Nanobody recognition of a UPF0122 protein from Eubacteriaceae

The target was the UPF0122 protein SAMN02746064_00083 from Eubacteriaceae, or possibly one domain of it, and the binder was a 117-residue nanobody.

Target sequence: MDKFFEIPILYDYYGDFLTDKQKQAIYFYYNLNYSLAEIGEKMGITRQGVRDTLVRSEEALYNFEEKLKLVEKFNRINKVISDSITGLKKAQDHISDRIAVDEIKKVQAELEGLLEEN

Starting nanobody: QVQLQESGGGLVQPGGSLRLSCAASGSDISDYFVGWYRQAPGKQREPVAISLDEDDSIYAEPVKGRFTISRDNAQNKVYLQMNSLKPEDTAVYYCWLLDQEILVFSWGQGTQVTVSS

Backbone model:
């Protein structure tokens, strides 16, 4: 996955670890698609200063994920939840006991709730 | 359930140093990521430092090079050594730990650090 897609995800998880200037630079560049020159004007620094800030911020974000692996872990958890929902739906097709189906639907709703909270 | 108790906060001059301590009970911290968050007046909580294990740590960019997190698994304690303190470091500092398997945080009650001349 390339930086254009990866950095916004990492920023959502780890943005609070950055300085205010680093947050601004990442947000303007990746979320608002401003050029380095436009960001420099908004932040009161040179175009090279913006580039240096972005590089340091990107390196920090990748390092946080390399050590903490929160994105990877959340993705794995969400995949397990999604697969479990699919499995419960398939199991319902083979069950006629209304009490058992009701219990399965209750668990299914709880799992669906967890995915929607993200 | 884990209980966390911070101590060591206080008033300090800019450029000074302070050492925060966090005592954990109810669980062995060796199994967890442990760390510090802070909340300044009128601001959202922000991370400060994380101890991943006895050898590895992560720092938020504003404190990198000035703060050092450490842990003592035998005493079940976490420390934050804060050097070269600035007025913007003024905040309530919270100790926390993270169960990595279920991604659940436990938080302490916080200790006030005030950096003022």
């Amino acid at each position: 996955m390339d930086k254009f897609f990866e950095i916004p995800i990492l920023y959502d998880y780890y943005g609070d670890f950055l300085t205010d200037k680093q947050k601004q630079a990442i947000y303007f560049y990746y979320n608002l698609n401003y050029s380095l020159a436009e960001i420099g004007e908004k932040m009161g620094i040179t175009r090279q200063g913006v580039r240096d800030t972005l590089v340091r911020s990107e390196e920090a974000l990748y390092n946080f994920e390399e050590k903490l692996k929160l994105v990877e872990k959340f993705n794995r958890i969400n995949k397990v939840i999604s697969d479990s929902i699919t499995g419960l739906k398939k199991a319902q097709d083979h069950i006629s006991d209304r009490i058992a189906v009701d219990e399965i639907k209750k668990v299914q709703a709880e799992l669906e709730g967890l995915l929607e909270e993200n | 359930q884990v209980q966390l108790q911070e101590s060591g906060g206080g008033l300090v001059q800019p450029g000074g140093s302070l050492r925060l301590s966090c005592a954990a009970s109810g669980s062995d911290i060796s199994d967890y990521f442990v760390g510090w968050y802070r909340q300044a007046p009128g601001k959202q909580r922000e991370p400060v430092a994380i101890s991943l294990d006895e050898d590895d740590s992560i720092y938020a960019e504003p404190v990198k090079g000035r703060f050092t997190i450490s842990r003592d698994n035998a005493q079940n304690k976490v420390y934050l050594q804060m050097n070269s303190l600035k007025p913007e470091d003024t905040a309530v500092y919270y100790c926390w730990l993270l169960d990595q398997e279920i991604l659940v945080f436990s938080w302490g009650q916080g200790t006030q650090v005030t950096v003022s001349s």

The site was mostly helical. It combined the target's hydrophobic F17, F64, L68, F74 and I77 with the basic K67 and K73 and a short loop at L18 and T19. The nanobody met it with all of its complementarity-determining regions (CDRs) and with framework residues P47, A60, E61 and P62, which lay against the stretch from target D16 to Q22. Numbering runs sequentially along each chain and follows no antibody scheme.

All structures and binding outcomes described here were computed, and none was measured. Each candidate carried mutations in the nanobody and was compared with the reference, the best design up to that point, beginning with the starting sequence.

1. The first candidate was L52→Q + E101→D + L103→F. In CDR2, L52 had rested on target K67; in CDR3, E101 had formed a salt bridge with target K73, and L103 had packed against target K73, F74 and I77. The variant was predicted to bind far less tightly than the reference. No reliable pose emerged, so added polarity at 52, shorter reach at 101 and extra bulk at 103 all remained possible causes.

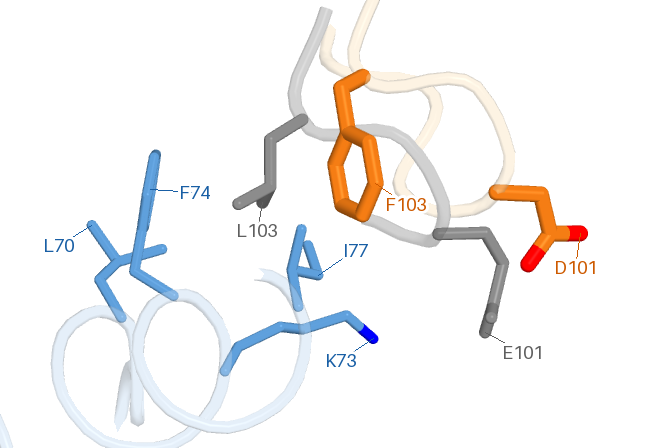
L103→F and E101→D overlaid on the reference pose near target K73, F74 and I77, with old side chains gray, new ones orange and target residues blue. Throughout, dashed lines are the polar contacts of just the one model drawn; only those that persist from model to model count as bonds in the text.

2. In I58→V + E101→Q, a CDR2 residue lying against target F64, K67 and L68 was shortened, and the acid paired with target K73 was neutralized. The model suggested that affinity stayed about where it was, and the reference was kept. V58 still met F64 and K67 but not L68, while Q101 found no lasting partner. The salt bridge seemed dispensable, perhaps because water competes well for exposed charges.

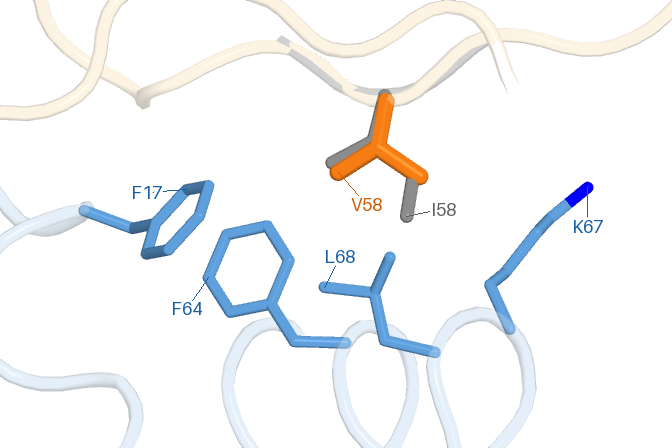
I58→V beside target F17, F64, K67 and L68.

3. L52→Y + Y59→K + L103→V replaced the leucines on target K67 and on the target's F74 and I77 patch, along with a CDR2 tyrosine that grazed target F64. With these in place, the binder was predicted to fall far short of the reference. Its position on the target was uncertain. Tyrosine may have crowded position 52, or valine may have been too short at 103.

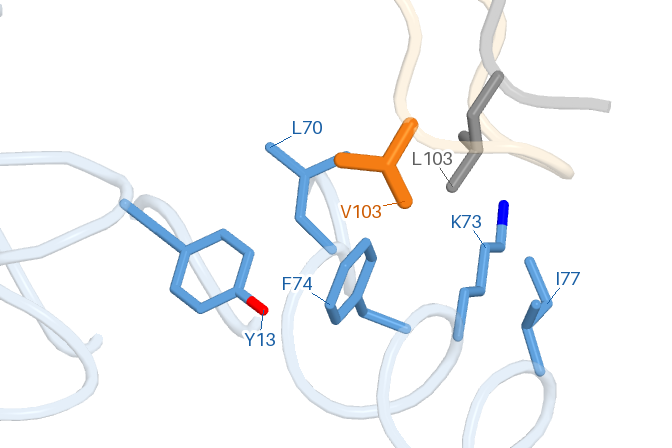
L103→V near target L70, K73, F74 and I77.

4. L52→F + I58→T altered CDR2 residues that both touched target K67, with I58 also covering target F64 and L68. This variant was expected to bind much more weakly than the reference and could not be placed with confidence. Threonine has nearly the shape of valine, which had been tolerated, but brings a hydroxyl to a greasy surface. That, or the ring at 52, could have accounted for the loss.

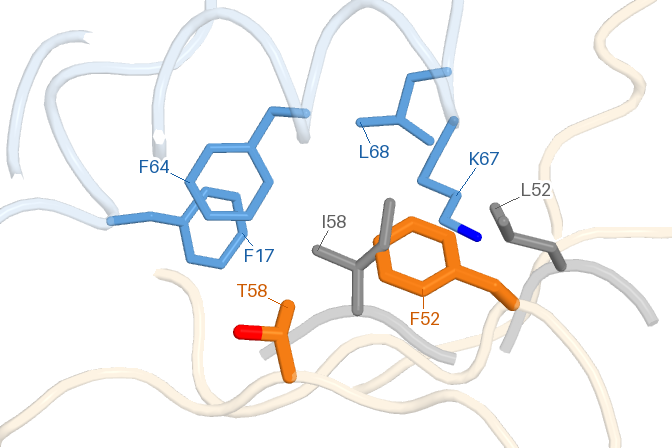
I58→T and L52→F beside target F64, K67 and L68.

5. The candidate I50→Y + I58→N + Y59→R changed more of CDR2. I50 had packed on target F17 and L68, I58 had lain on the adjoining surface, and Y59 had brushed target F64. The model put affinity far lower than before and offered no dependable pose. Exchanging both isoleucines for polar groups probably spoiled the hydrophobic fit, although the arginine could also have contributed.

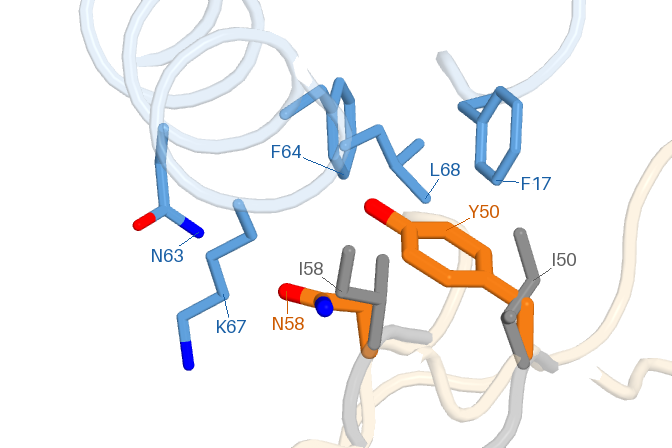
I58→N and I50→Y overlaid on the reference pose near target F17, F64, K67 and L68.

6. L52→F + S57→R + Q100→R changed the leucine on target K67, a CDR2 serine at the fringe of that lysine, and a CDR3 glutamine just reaching target K73. So modified, the binder appeared in the model to underperform the reference badly, with no settled orientation. Arginines beside the target's lysines would invite repulsion, but phenylalanine at 52 was again a suspect.

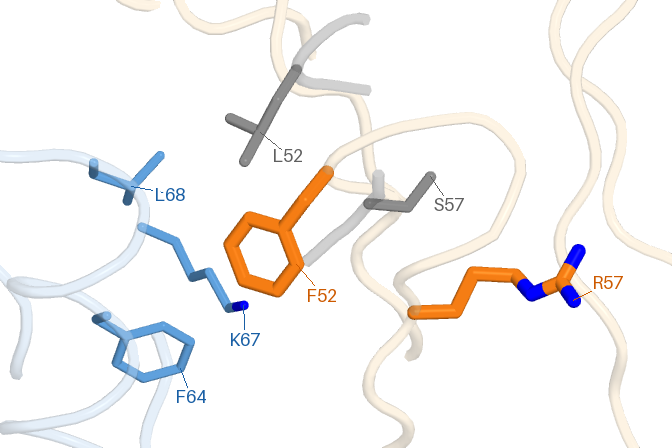
L52→F and S57→R near target F64, K67 and L68.

7. In S57→Y + L103→P, the serine had only skimmed target K67, whereas the leucine had sat against target K73, F74 and I77. The variant was predicted to hold the target far less tightly than the reference. No trustworthy complex was obtained. Proline lacks leucine's reach and constrains the backbone, so it may have disturbed CDR3; the tyrosine's effect could not be separated.

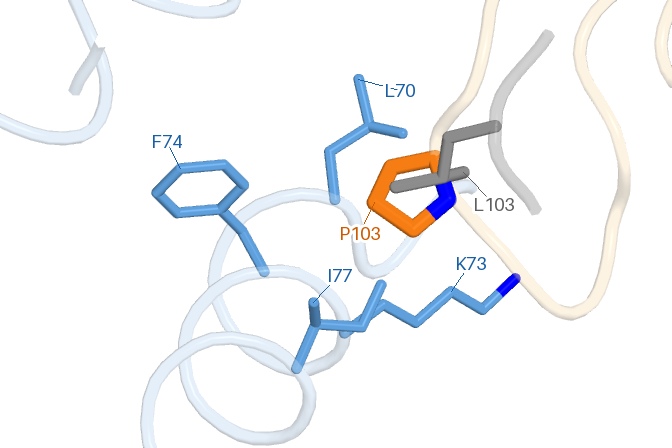
L103→P beside target L70, K73, F74 and I77.

8. D56→G + I58→L removed the CDR2 acid that paired with target K67 and moved the branch point of the side chain on target F64, K67 and L68. The model suggested that this left affinity lower than before. G56 made no stable contact, and L58 kept K67 and L68 but lost F64. Either the missing salt bridge or the poorer cover of the aromatic ring could explain the decline.

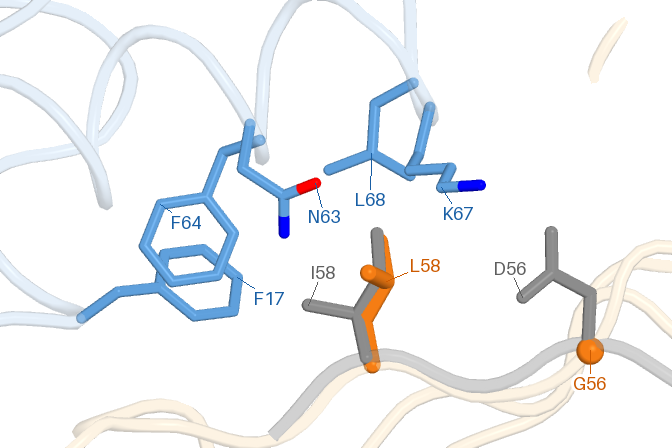
I58→L and D56→G near target F64, K67 and L68.

9. D56→K + Q100→M reversed the charge opposite target K67 and made the marginal neighbor of target K73 nonpolar. With this pair in place, the binder was computed to trail the reference by a wide margin. Its pose was unresolved. Setting lysine against lysine was the likelier cause, consistent with the milder decline when the acid was merely removed, though neither mutation was tested alone.

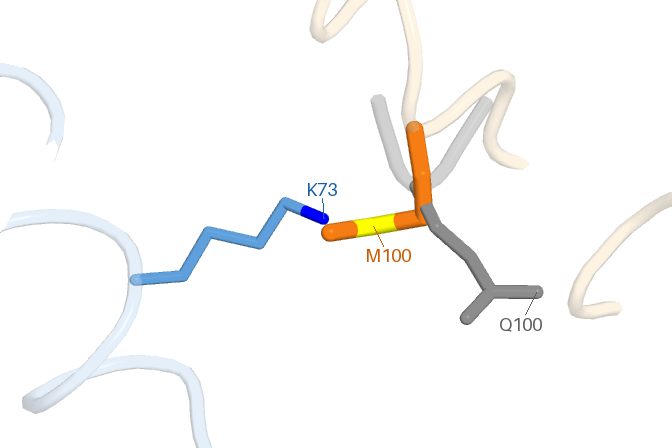
Q100→M overlaid on the reference pose beside target K73.

10. I50→V + L52→Y trimmed the side chain on target F17 and L68 and enlarged the one on target K67. The variant was expected to bind far less tightly than the reference, and no convincing arrangement was found. Every aromatic residue tried at 52 had now accompanied a steep loss, which suggested limited room there. Valine might also have left a gap at 50.

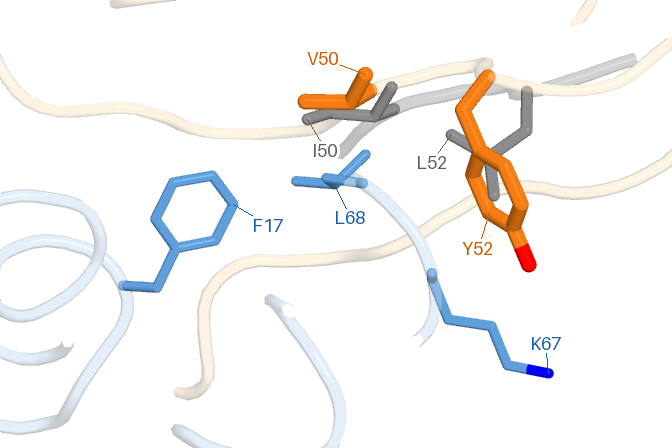
I50→V and L52→Y beside target F17, K67 and L68.

11. The candidate I50→R + L52→I + E101→L replaced the residues resting on target F17 and L68, lying along target K67, and pairing with target K73, respectively. The model indicated much lower affinity than before, without a credible pose. A charged arginine would be costly to bury between phenylalanine and leucine, so the result said little about the conservative change at 52.

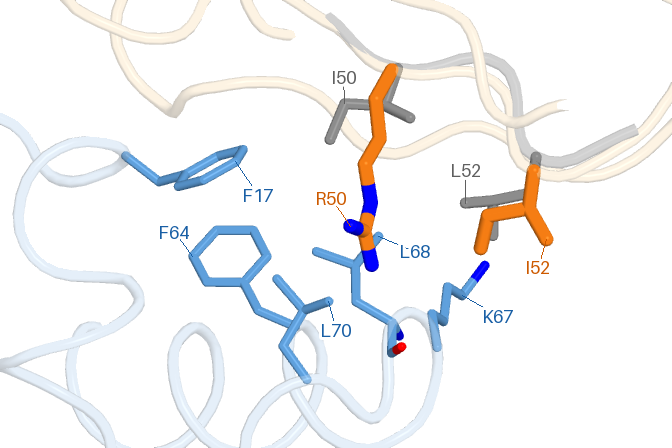
I50→R and L52→I overlaid on the reference pose near target F17, K67 and L68.

12. D31→G + F33→Y + D99→G added a hydroxyl to the CDR1 ring that packed on target L68, and removed aspartates in CDR1 and CDR3 that had no regular target partner. Carrying these, the binder appeared in the prediction to underperform the reference. The pose was too uncertain for contacts to explain why. The glycines may have loosened the loops.

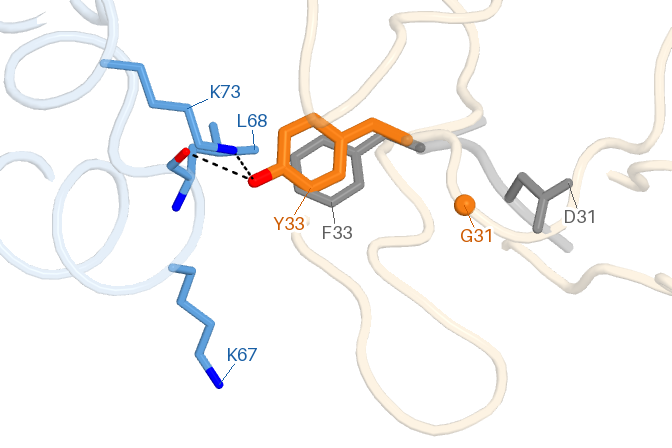
F33→Y and D31→G near target K67, L68 and K73.

13. F33→Y + I58→V combined mutations already seen in other company, at the ring on target L68 and the isoleucine on target F64, K67 and L68. The variant was predicted to bind more tightly than the reference, and it became the new reference. Y33 kept its packing and added a hydrogen bond to the backbone of target L68. V58 preserved the isoleucine's contacts, and the binder's L52 now reached L68 too. The hydrogen bond was a plausible source of the gain, though candidate 12 showed that tyrosine did not suffice in every setting.

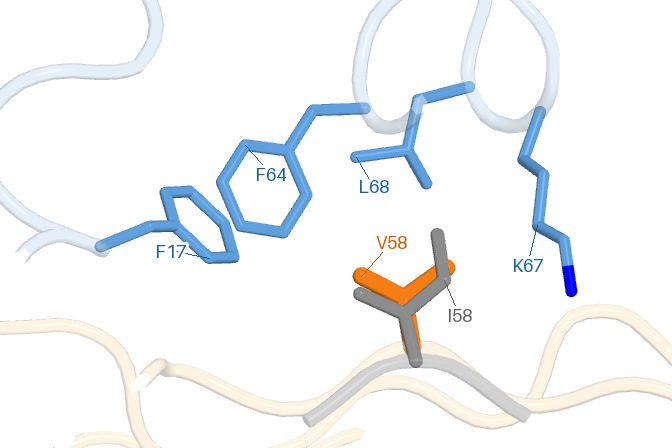
I58→V against target F17, F64, K67 and L68.

14. Y33→R + E101→R replaced the tyrosine bonded to target L68 and the glutamate, which in this reference paired with target R76. The model suggested that affinity ended far lower than before, and it yielded no firm pose. Arginine probably could not reproduce the ring's packing, and both mutations brought positive charge toward a basic part of the target.

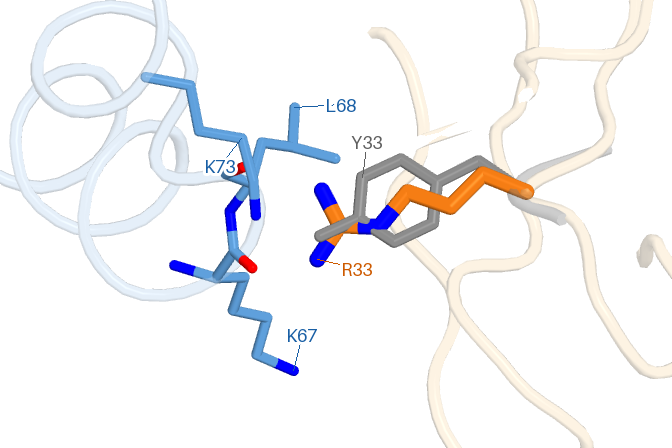
Y33→R overlaid on the reference pose near target K67, L68 and K73.

15. L52→V + Y59→H shrank the leucine on target K67 and L68 and the tyrosine that lightly touched target F17 and F64. With these in place, the binder was predicted to outbind the reference, and both were carried forward. V52 only brushed K67 and L68, and H59 only F64. The thinner contacts did not explain the gain; smaller side chains may have let CDR2 settle more comfortably.

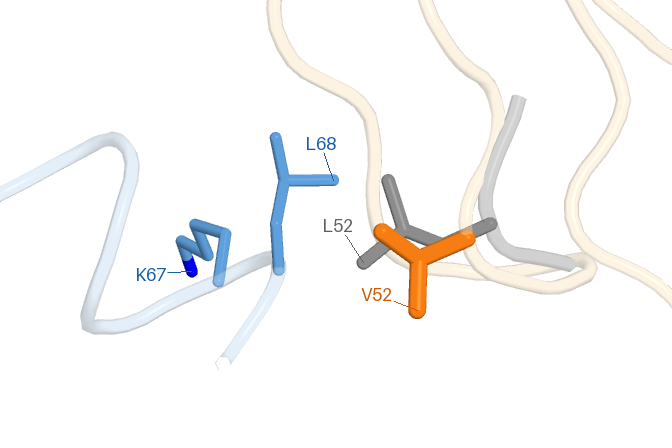
L52→V beside target K67 and L68.

16. D31→G + D53→T + H59→Y removed CDR1 and CDR2 acids that had no steady hold on the target, and restored tyrosine where histidine grazed target F64. The variant was expected to bind about as well as the reference and was not adopted. G31 and T53 stayed unengaged, while Y59 brushed target F17 and F64. The binder's V58 gained target F17 and its E61 formed a salt bridge with target R56, but its P62 lost target L18. These shifts may have cancelled, and histidine at 59 seemed inessential.

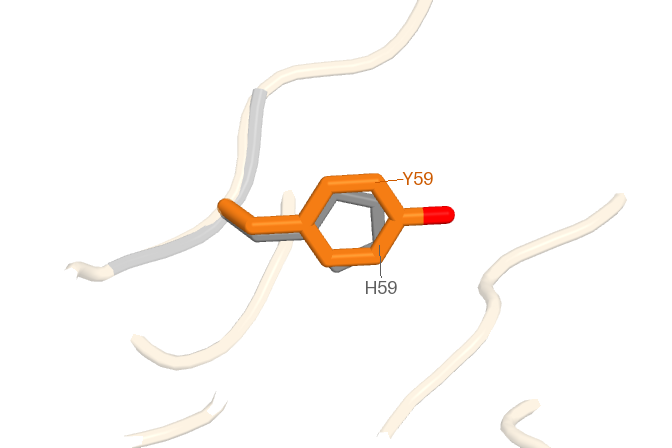
H59→Y, with no target residue near enough to be drawn.

17. E101→D + V104→I made conservative changes in CDR3, where E101 by now only skimmed target I77 and V104 had no persistent contact. The model left affinity about where it was, so the reference stood. D101 likewise skimmed I77, and I104 stayed clear of the target, as suited positions on the margin of the interface.

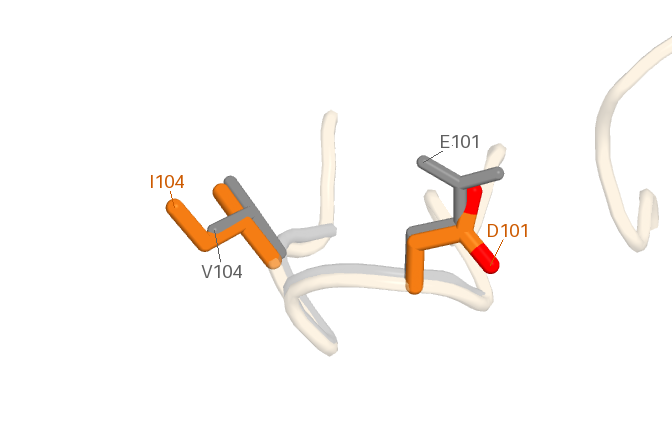
E101→D and V104→I, with no target residue within drawing range.

18. Y32→K + E101→D + F105→G changed the glutamate bordering target I77 and removed aromatic rings in CDR1 and CDR3 that made no consistent target contact. With these in place, the binder appeared in the model to outbind the reference, and all were kept. K32 and G105 remained unengaged, D101 lightly touched target K73 and I77, and the binder's D56 gained packing on target K67. Since E101→D had brought no gain in candidate 17, an indirect effect of 32 or 105 on loop shape seemed possible, but the contacts did not establish it.

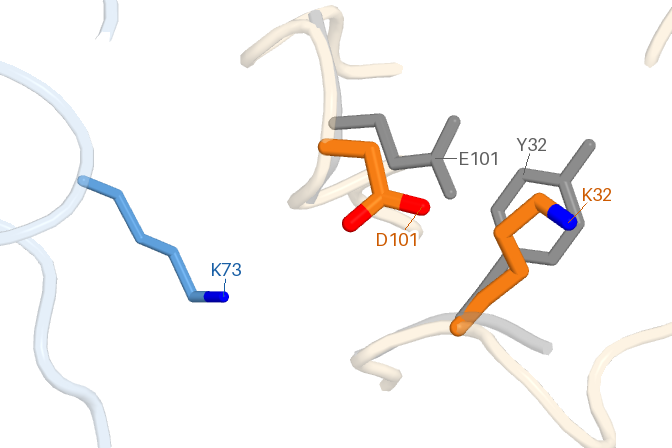
E101→D and Y32→K, shown with target K73.

Candidate 18 was the best design overall, differing from the start by Y32→K + F33→Y + L52→V + I58→V + Y59→H + E101→D + F105→G. Its interface was modelled with confidence, and it was predicted to bind far better than the starting nanobody.

Final nanobody: QVQLQESGGGLVQPGGSLRLSCAASGSDISDKYVGWYRQAPGKQREPVAISVDEDDSVHAEPVKGRFTISRDNAQNKVYLQMNSLKPEDTAVYYCWLLDQDILVGSWGQGTQVTVSS

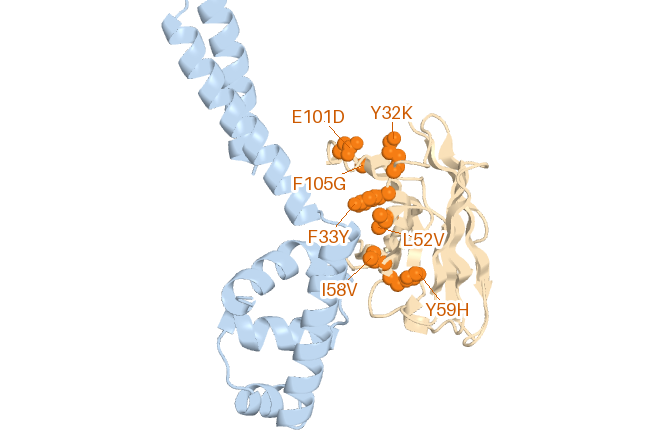
The final complex, with the target pale blue, the binder pale orange and side chains that differ from the start shown as orange spheres.

The predictions favored compact aliphatic side chains over the target's F17, F64, K67 and L68: isoleucine at binder position 50 and valine at 52 and 58. They also favored tyrosine at 33, packing on target L68 and bonding to its backbone, aspartate at 56 opposite target K67, and leucine at 103 against target K73, F74 and I77. Position 101 accepted glutamate, aspartate or glutamine. The framework contacts were never varied but remained in the final model, with the binder's P47 and A60 on target F17, P62 on target L18 and T19, and E61 hydrogen-bonded to target Q22 and the F17 backbone.

Because mutations always came in groups, the cautions are inferences. The predictions disfavored aromatic rings at 52, polar residues at 50 or 58, the replacements tried for L103, and new positive charge facing the target's K67, K73 or R76. What they favored was closely fitted hydrophobic packing, edged with hydrogen bonds and an acid beside target K67.